The target was a VOC family protein from Actinomycetes.

Target sequence: MTNEFTLRGVMLPVEDLDTALHFYSDTLGWTLRFRDGDRYASLDAGVTTIALAAPVEQPVEGRPALPVKVRDVARAVAALSDAGVDILLAPVNGPDEVRAAVRDTAGNIISLYAPLEAAAVSGGLDV

Starting nanobody (VHH) binder, numbered sequentially along the chain: QVQLQESGGGLVQPGGSLRLSCAASGSTSRIYAMGWYRQVPGKERELVATITSNGGTSFADSARGRFTISRGNAKNTVYLQMNNLKPEDTAVYYCWSETDPFSGSETWGQGTQVTVSS

Modelled complex:
Amino acid sequence: MTNEFTLRGVMLPVEDLDTALHFYSDTLGWTLRFRDGDRYASLDAGVTTIALAAPVEQPVEGRPALPVKVRDVARAVAALSDAGVDILLAPVNGPDEVRAAVRDTAGNIISLYAPLEAAAVSGGLDV
Amino acid sequence: QVQLQESGGGLVQPGGSLRLSCAASGSTSRIYAMGWYRQVPGKERELVATITSNGGTSFADSARGRFTISRGNAKNTVYLQMNNLKPEDTAVYYCWSETDPFSGSETWGQGTQVTVSS
Repeated sequence: MTNEFTLRGVMLPVEDLDTALHFYSDTLGWTLRFRDGDRYASLDAGVTTIALAAPVEQPVEGRPALPVKVRDVARAVAALSDAGVDILLAPVNGPDEVRAAVRDTAGNIISLYAPLEAAAVSGGLDV
Repeated sequence: QVQLQESGGGLVQPGGSLRLSCAASGSTSRIYAMGWYRQVPGKERELVATITSNGGTSFADSARGRFTISRGNAKNTVYLQMNNLKPEDTAVYYCWSETDPFSGSETWGQGTQVTVSS
């Protein structure tokens, strides 16, 4: 495998999702793809997707992040840690995905994620 | 690969109601969100309503208060209840699904025509 890290857009920290949507959707004209309560909204900004994340969804509060999909977050974090990368958030389970965060050489936030693999009898269908 | 099959479209008078259904099949274990978009000829597709795996919903301003979105018991089916329909709601309605919270894996149904005419 020559590339196991896939960029999936840009995550922007916002304080209030409604205010942010007024700017990005109503003013800039970016199309809302979907919204999850007051926590998160996904916008189609042309060639990429922009995620608007309230504080509870921000990997580092107040900081933008690059969401990067991997096959296995724990394995990716272990490999990056072995390579000397600064691990900001160890792997943790969210509702639908495993998440972690690392910092690049300039302090930019990389949010690593992968879907949960575990089956949930009452919560939906799994692989 | 997820496949989506819509049903429930048709012709209705202004003020009437329709219920659209969409069933997902295939690799459905990773469906993060499902919902409905619509398209009038010559215009871009626009969001109507979505529902996430967590139950979070969103609606276009034009649908808010008149439409509701829900999931079936197995969570592979999504329903759009459309009430108080107006001629402006006439469009092809597409079921939509997303398997990634950010981008890259959306799937669309074939579309079902909804026509609201007096």

All structures and binding effects described here were predicted by computation, and none was measured.

## Variant 1

Changing binder threonine 52 to leucine and phenylalanine 102 to leucine greatly reduced predicted binding. In the starting design, Thr52 in CDR2 lay against target Asp36, while Phe102 in CDR3 filled a pocket formed by target Arg8, Met11, Tyr40, Ala51, Pro67 and Tyr113. The variant could not be placed reliably. Leucine may fill that pocket poorly, though either edit could have been responsible.

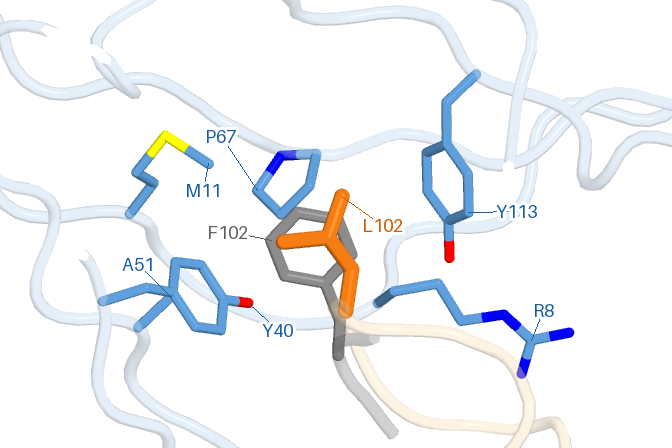
Phenylalanine 102 to leucine near target Met11, Tyr40 and Tyr113, with the old side chain gray, the new one orange and target residues blue. These views use one predicted model apiece and draw its polar contacts as dashes; the text follows the consensus of the predictions, so the two can differ.

## Variant 2

With arginine 30 to threonine, tyrosine 32 to asparagine and phenylalanine 102 to glutamate, the binder ranked far worse than the starting design. Again no dependable binding mode emerged. In CDR1, Arg30 had only grazed target Glu117, but Tyr32 had covered target Phe34 and Asp96. Replacing Phe102 with a carboxylate was plausibly costly, given its largely nonpolar pocket.

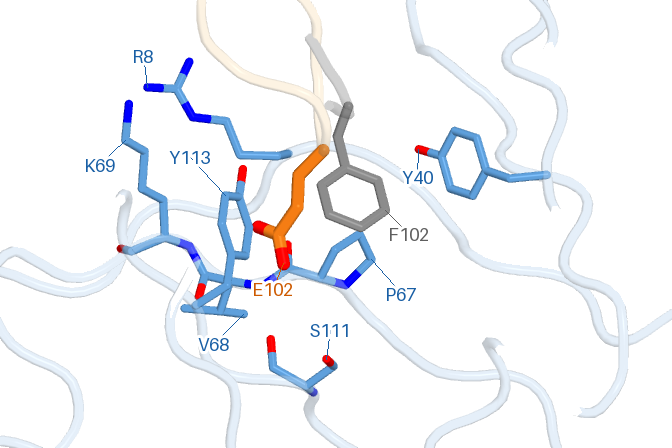
Phenylalanine 102 to glutamate, overlaid on the earlier design's pose, near target Arg8, Tyr40 and Tyr113.

## Variant 3

Predicted binding was reduced by tyrosine 32 to serine, serine 53 to phenylalanine and glutamate 98 to serine. Ser32 lost touch with the target, and Phe53 in CDR2 leaned on target Asp96 without the former hydrogen bond. In CDR3, the salt bridge from position 98 to target Arg33 became a neutral hydrogen bond. The starting design remained the current lead.

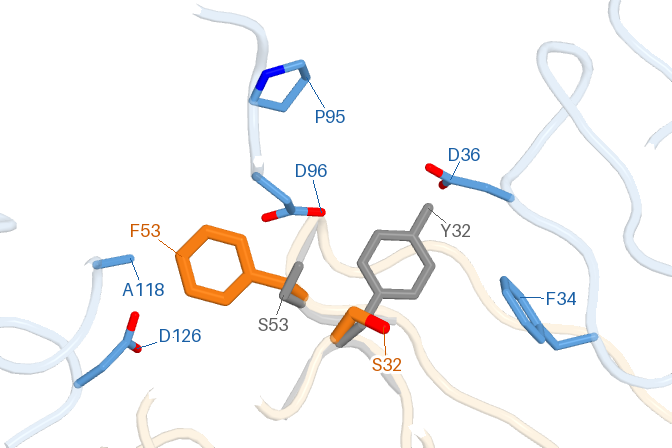
Serine 53 to phenylalanine and tyrosine 32 to serine, with target Phe34, Pro95 and Asp96.

## Variant 4

Tyrosine 32 to proline, asparagine 54 to aspartate and phenylalanine 102 to tyrosine improved predicted binding, and all were carried forward. Pro32 retained contact with target Asp96, and Tyr102 kept an aromatic ring in the pocket. Asp54 in CDR2 gave up a hydrogen bond to target Asp36, now a like-charged neighbor, but paired with target Arg39. Binder Thr28 and Arg30 gained hydrogen bonds to the target backbone, at Ala118 and at Pro95 and Leu116, respectively. A better-seated CDR1 may have contributed, but no edit was isolated.

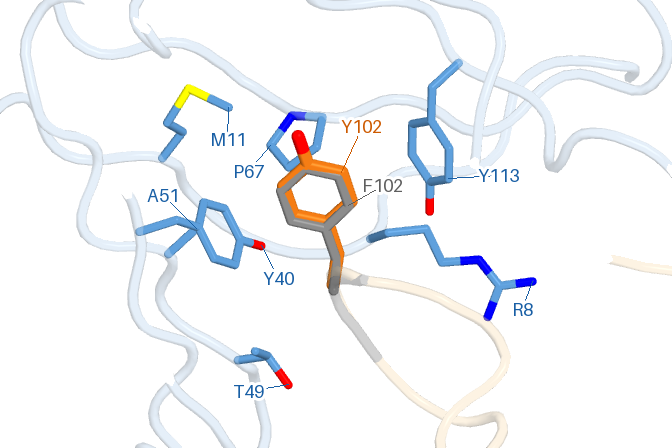
Phenylalanine 102 to tyrosine among target Met11, Tyr40, Pro67 and Tyr113.

## Variant 5

Combining threonine 57 to tryptophan with serine 103 to tyrosine gave a variant that ranked worse than the current lead. Trp57 in CDR2 remained peripheral. Tyr103 spread across target Arg8, Thr49, Pro67 and Tyr113, while binder Tyr102 lost contact with target Arg8 and Met11, suggesting that the adjacent rings competed for space.

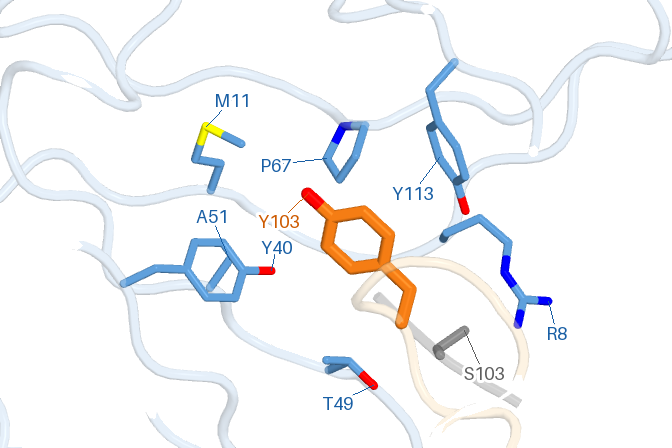
Serine 103 to tyrosine beside target Arg8, Thr49, Pro67 and Tyr113.

## Variant 6

The CDR3 edits proline 101 to lysine and serine 105 to aspartate improved predicted binding. Lys101 gave up proline's contact with target Tyr113 but formed salt bridges with target Glu57 and Glu97, despite the nearby positive charge of target Arg99. Asp105 paired with target Arg8, where serine had made no lasting contact. Complementary charges probably helped, and the variant became the current lead.

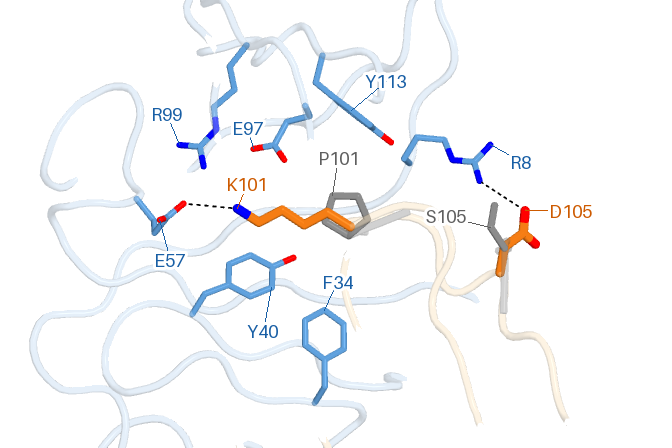
Proline 101 to lysine and serine 105 to aspartate, with target Arg8, Glu57, Glu97 and Arg99.

## Variant 7

Serine 27 to glycine, tyrosine 102 to phenylalanine and serine 103 to proline ranked far worse. Position 27 lost only a faint contact with target Ala118, and Pro103 still touched target Arg8. Phe102 occupied the same pocket but lacked the backbone hydrogen bond to target Thr49. Phenylalanine had made that bond in the starting design, so the neighboring proline may have distorted the loop.

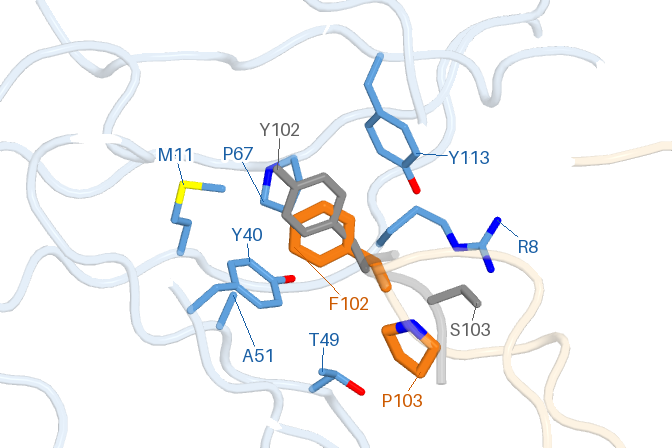
Tyrosine 102 to phenylalanine and serine 103 to proline, near target Arg8, Thr49 and Tyr113.

## Variant 8

Predicted binding fell with serine 29 to aspartate and threonine 52 to glycine. Asp29 in CDR1 settled against target Pro115, which serine had only brushed. Gly52 lost threonine's contact with target Phe34 and its hydrogen bond to target Asp36. New backbone bonds from binder Asp54 and Gly56 to that aspartate apparently did not compensate.

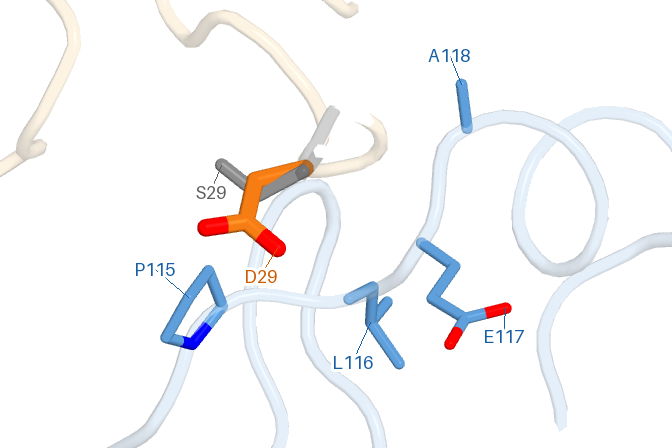
Serine 29 to aspartate beside target Pro115 through Ala118.

## Variant 9

Isoleucine 31 to alanine together with threonine 52 to tyrosine sharply reduced predicted binding. The complex could not be modelled with confidence. Ile31 had scarcely reached target Asp96, whereas Thr52 had fitted closely against target Phe34 and Asp36. Tyrosine was perhaps too bulky there, although Ile31 may also have supported CDR1.

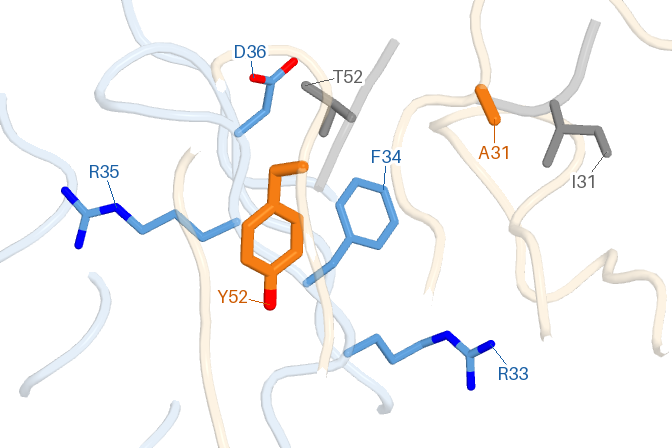
Threonine 52 to tyrosine and isoleucine 31 to alanine, with target Arg33 through Asp36.

## Variant 10

A variant carrying threonine 28 to lysine, serine 53 to glycine and serine 103 to aspartate ranked worse. Lys28 preserved the backbone bond to target Ala118, and Asp103 touched target Arg8 without forming a salt bridge. The clearest loss was the hydrogen bond from binder Ser53 to target Asp96, which glycine had no side chain to supply.

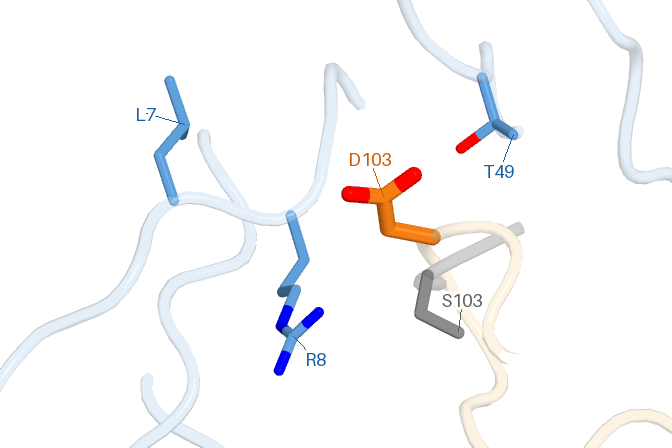
Serine 103 to aspartate near target Leu7, Arg8 and Thr49.

## Variant 11

After arginine 30 to lysine and tyrosine 102 to aspartate, predicted binding was much reduced. Lys30 still bonded to the backbone of target Pro95 but lost the Asp96 contact and the backbone bond to Leu116. Asp102 hydrogen-bonded to target Tyr40 yet no longer reached target Met11, Ala51 or Tyr113. A short, charged side chain probably left the pocket underfilled.

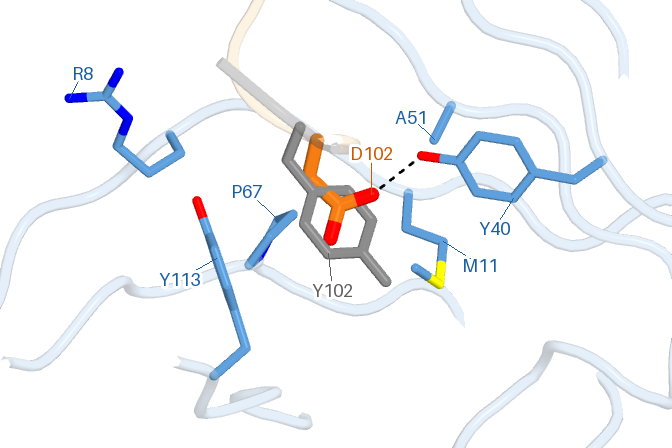
Tyrosine 102 to aspartate among target Met11, Tyr40, Pro67 and Tyr113.

## Variant 12

Arginine 30 to glycine with serine 58 to threonine ranked below the current lead. Thr58 in CDR2 gained a hydrogen bond to the backbone of target Arg35. However, Gly30 lost the bonds to target Pro95 and Leu116, and binder Thr28 released target Ala118, suggesting that arginine had helped anchor CDR1.

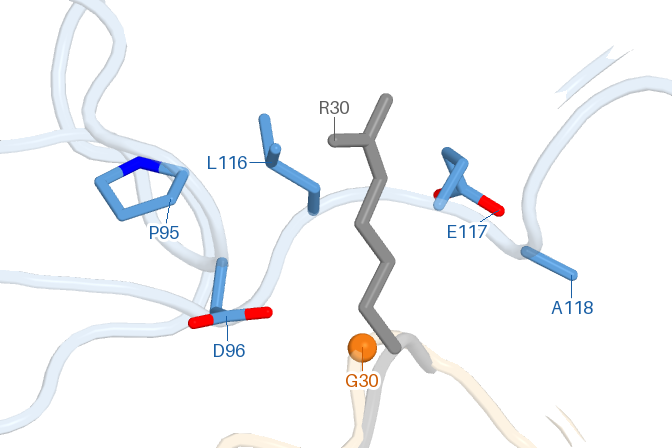
Arginine 30 to glycine, with target Pro95, Asp96 and Leu116.

## Variant 13

Arginine 30 to aspartate, lysine 101 to tyrosine and tyrosine 102 to arginine greatly reduced predicted binding. Asp30 disengaged, possibly repelled by target Asp96. Tyr101 exchanged lysine's salt bridges for contacts with target Phe34 and Asp36. Arg102 paired with target Glu97 but approached target Arg99 and left Met11, Tyr40 and Ala51, so positive charge also appeared a poor substitute for the ring.

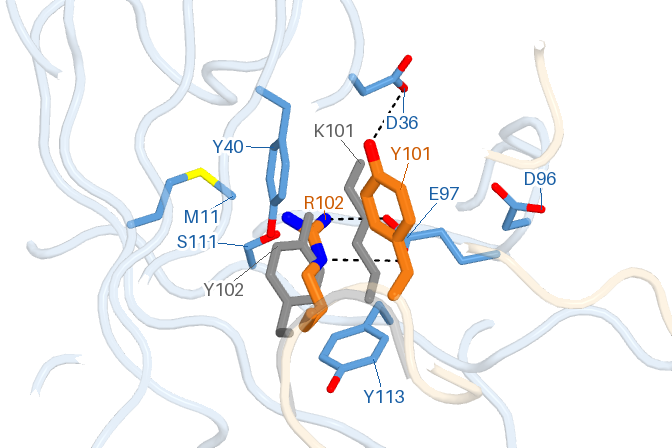
Tyrosine 102 to arginine and lysine 101 to tyrosine, near target Asp36, Tyr40, Glu97 and Tyr113.

## Variant 14

The binder ranked far worse with proline 32 to serine, glycine 104 to alanine and aspartate 105 to valine. Val105 could not maintain the salt bridge to target Arg8, while Ala104 stayed marginal. Ser32 drew back from target Asp96, and CDR1 lost its bonds to target Pro95 and Ala118. Both loops thus seemed less firmly held.

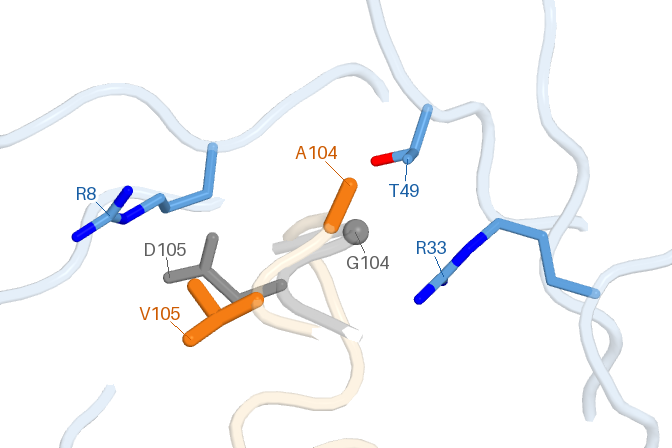
Glycine 104 to alanine and aspartate 105 to valine, with target Arg8, Arg33 and Thr49.

## Variant 15

Aspartate 54 to arginine and lysine 101 to proline improved predicted binding, making this variant the current lead. Arg54 replaced the like-charge approach to target Asp36 with a salt bridge and also reached target Glu57, though it lay near target Arg39 and Arg99. Pro101 surrendered lysine's salt bridges but regained contact with target Tyr113, and binder Ser103 again hydrogen-bonded to target Arg8. The edits may have cooperated, with Arg54 taking over the pairing with target Glu57.

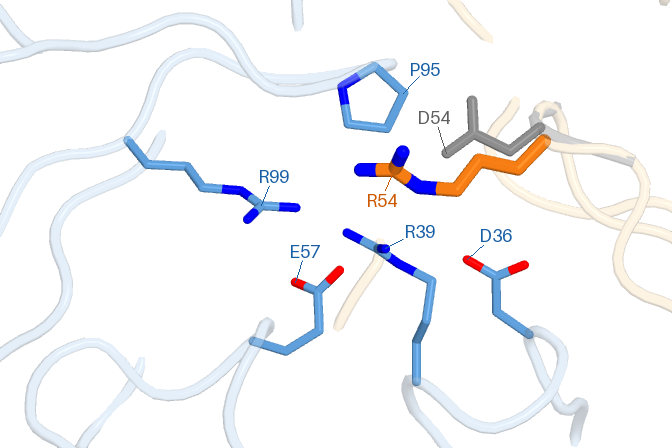
Aspartate 54 to arginine among target Asp36, Arg39, Glu57, Pro95 and Arg99.

## Variant 16

Proline 32 to tyrosine, glycine 56 to tyrosine and serine 58 to threonine ranked far worse. Tyr32 added hydrogen bonds to target Asp96 and Glu97, Tyr56 covered target Asp36 and Gly37, and Thr58 bonded to the backbone of target Arg35. Binder Thr50 lost contact with target Phe34 and Arg30 its bond to target Glu117, but the contacts did not explain so large a drop.

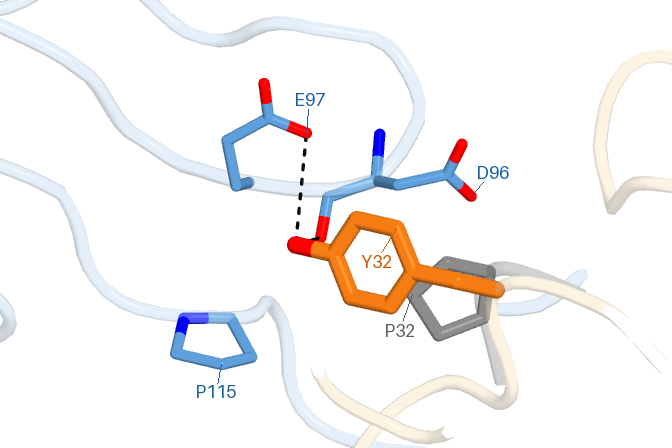
Proline 32 to tyrosine near target Asp96, Glu97 and Pro115.

## Variant 17

Proline 32 to tyrosine and glycine 56 to tyrosine, without the edit at position 58, reduced predicted binding. The rings again met target Asp96, Asp36 and Gly37, but binder Thr52 lost target Phe34 and Arg54 lost its salt bridge to target Glu57. The added bulk may have shifted CDR2. The decline was smaller than in variant 16, implying that Thr58 had been harmful in that combination.

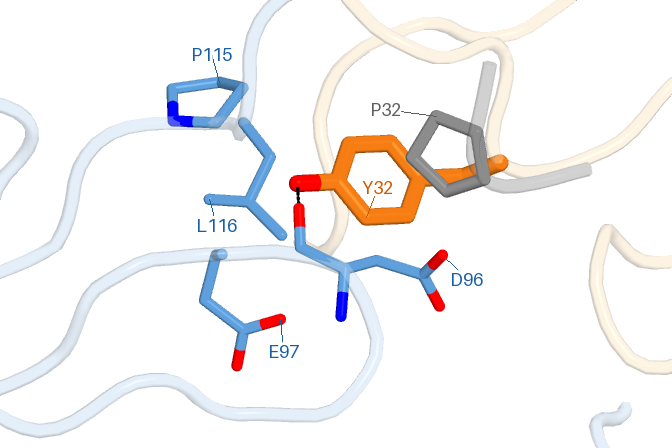
Proline 32 to tyrosine with target Asp96, Glu97, Pro115 and Leu116.

## Final design

Variant 15 was the best overall and ranked far better than the start, with a confidently modelled interface. Its net edits were tyrosine 32 to proline, asparagine 54 to arginine, phenylalanine 102 to tyrosine and serine 105 to aspartate.

Final sequence: QVQLQESGGGLVQPGGSLRLSCAASGSTSRIPAMGWYRQVPGKERELVATITSRGGTSFADSARGRFTISRGNAKNTVYLQMNNLKPEDTAVYYCWSETDPYSGDETWGQGTQVTVSS

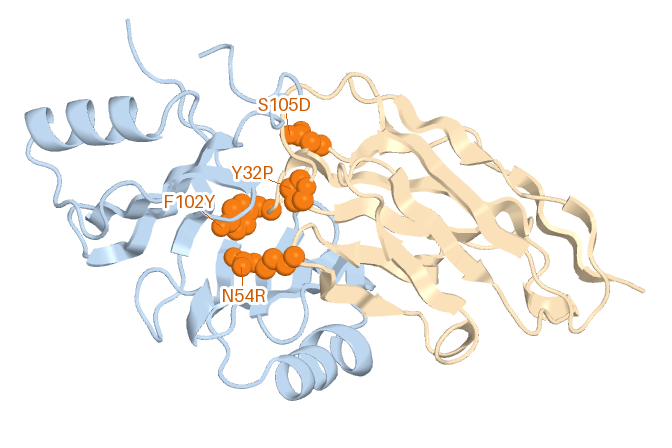
The final complex, with the target pale blue, the binder pale orange and side chains differing from the start as orange spheres.

## What the predictions favored

In CDR3, the predictions favored an aromatic ring at binder position 102, in the pocket lined by target Met11, Tyr40, Ala51, Pro67 and Tyr113, flanked by Pro101 and a small Ser103. Acidic binder residues matched the surrounding basic ones: Asp100 and Asp105 with target Arg8 and Lys69, and Glu98 and Glu106 with target Arg33.

In CDR2, small hydroxyl-bearing side chains at 52 and 53 suited target Asp36 and Asp96, while Arg54 reached target Asp36 and Glu57. Binder Thr50, Thr52 and Trp96 lay against target Phe34. In CDR1, Arg30 alongside Pro32 held the target loops around Pro95 and Leu116.

Most edits were tested in groups, so individual preferences remained inferences. The predictions argued against charged or smaller aliphatic residues at 102, bulk at 52, 56 or 103, and removal of Arg30, Ser53 or the acids at 98 and 105. New contacts often failed to help when established ones were lost.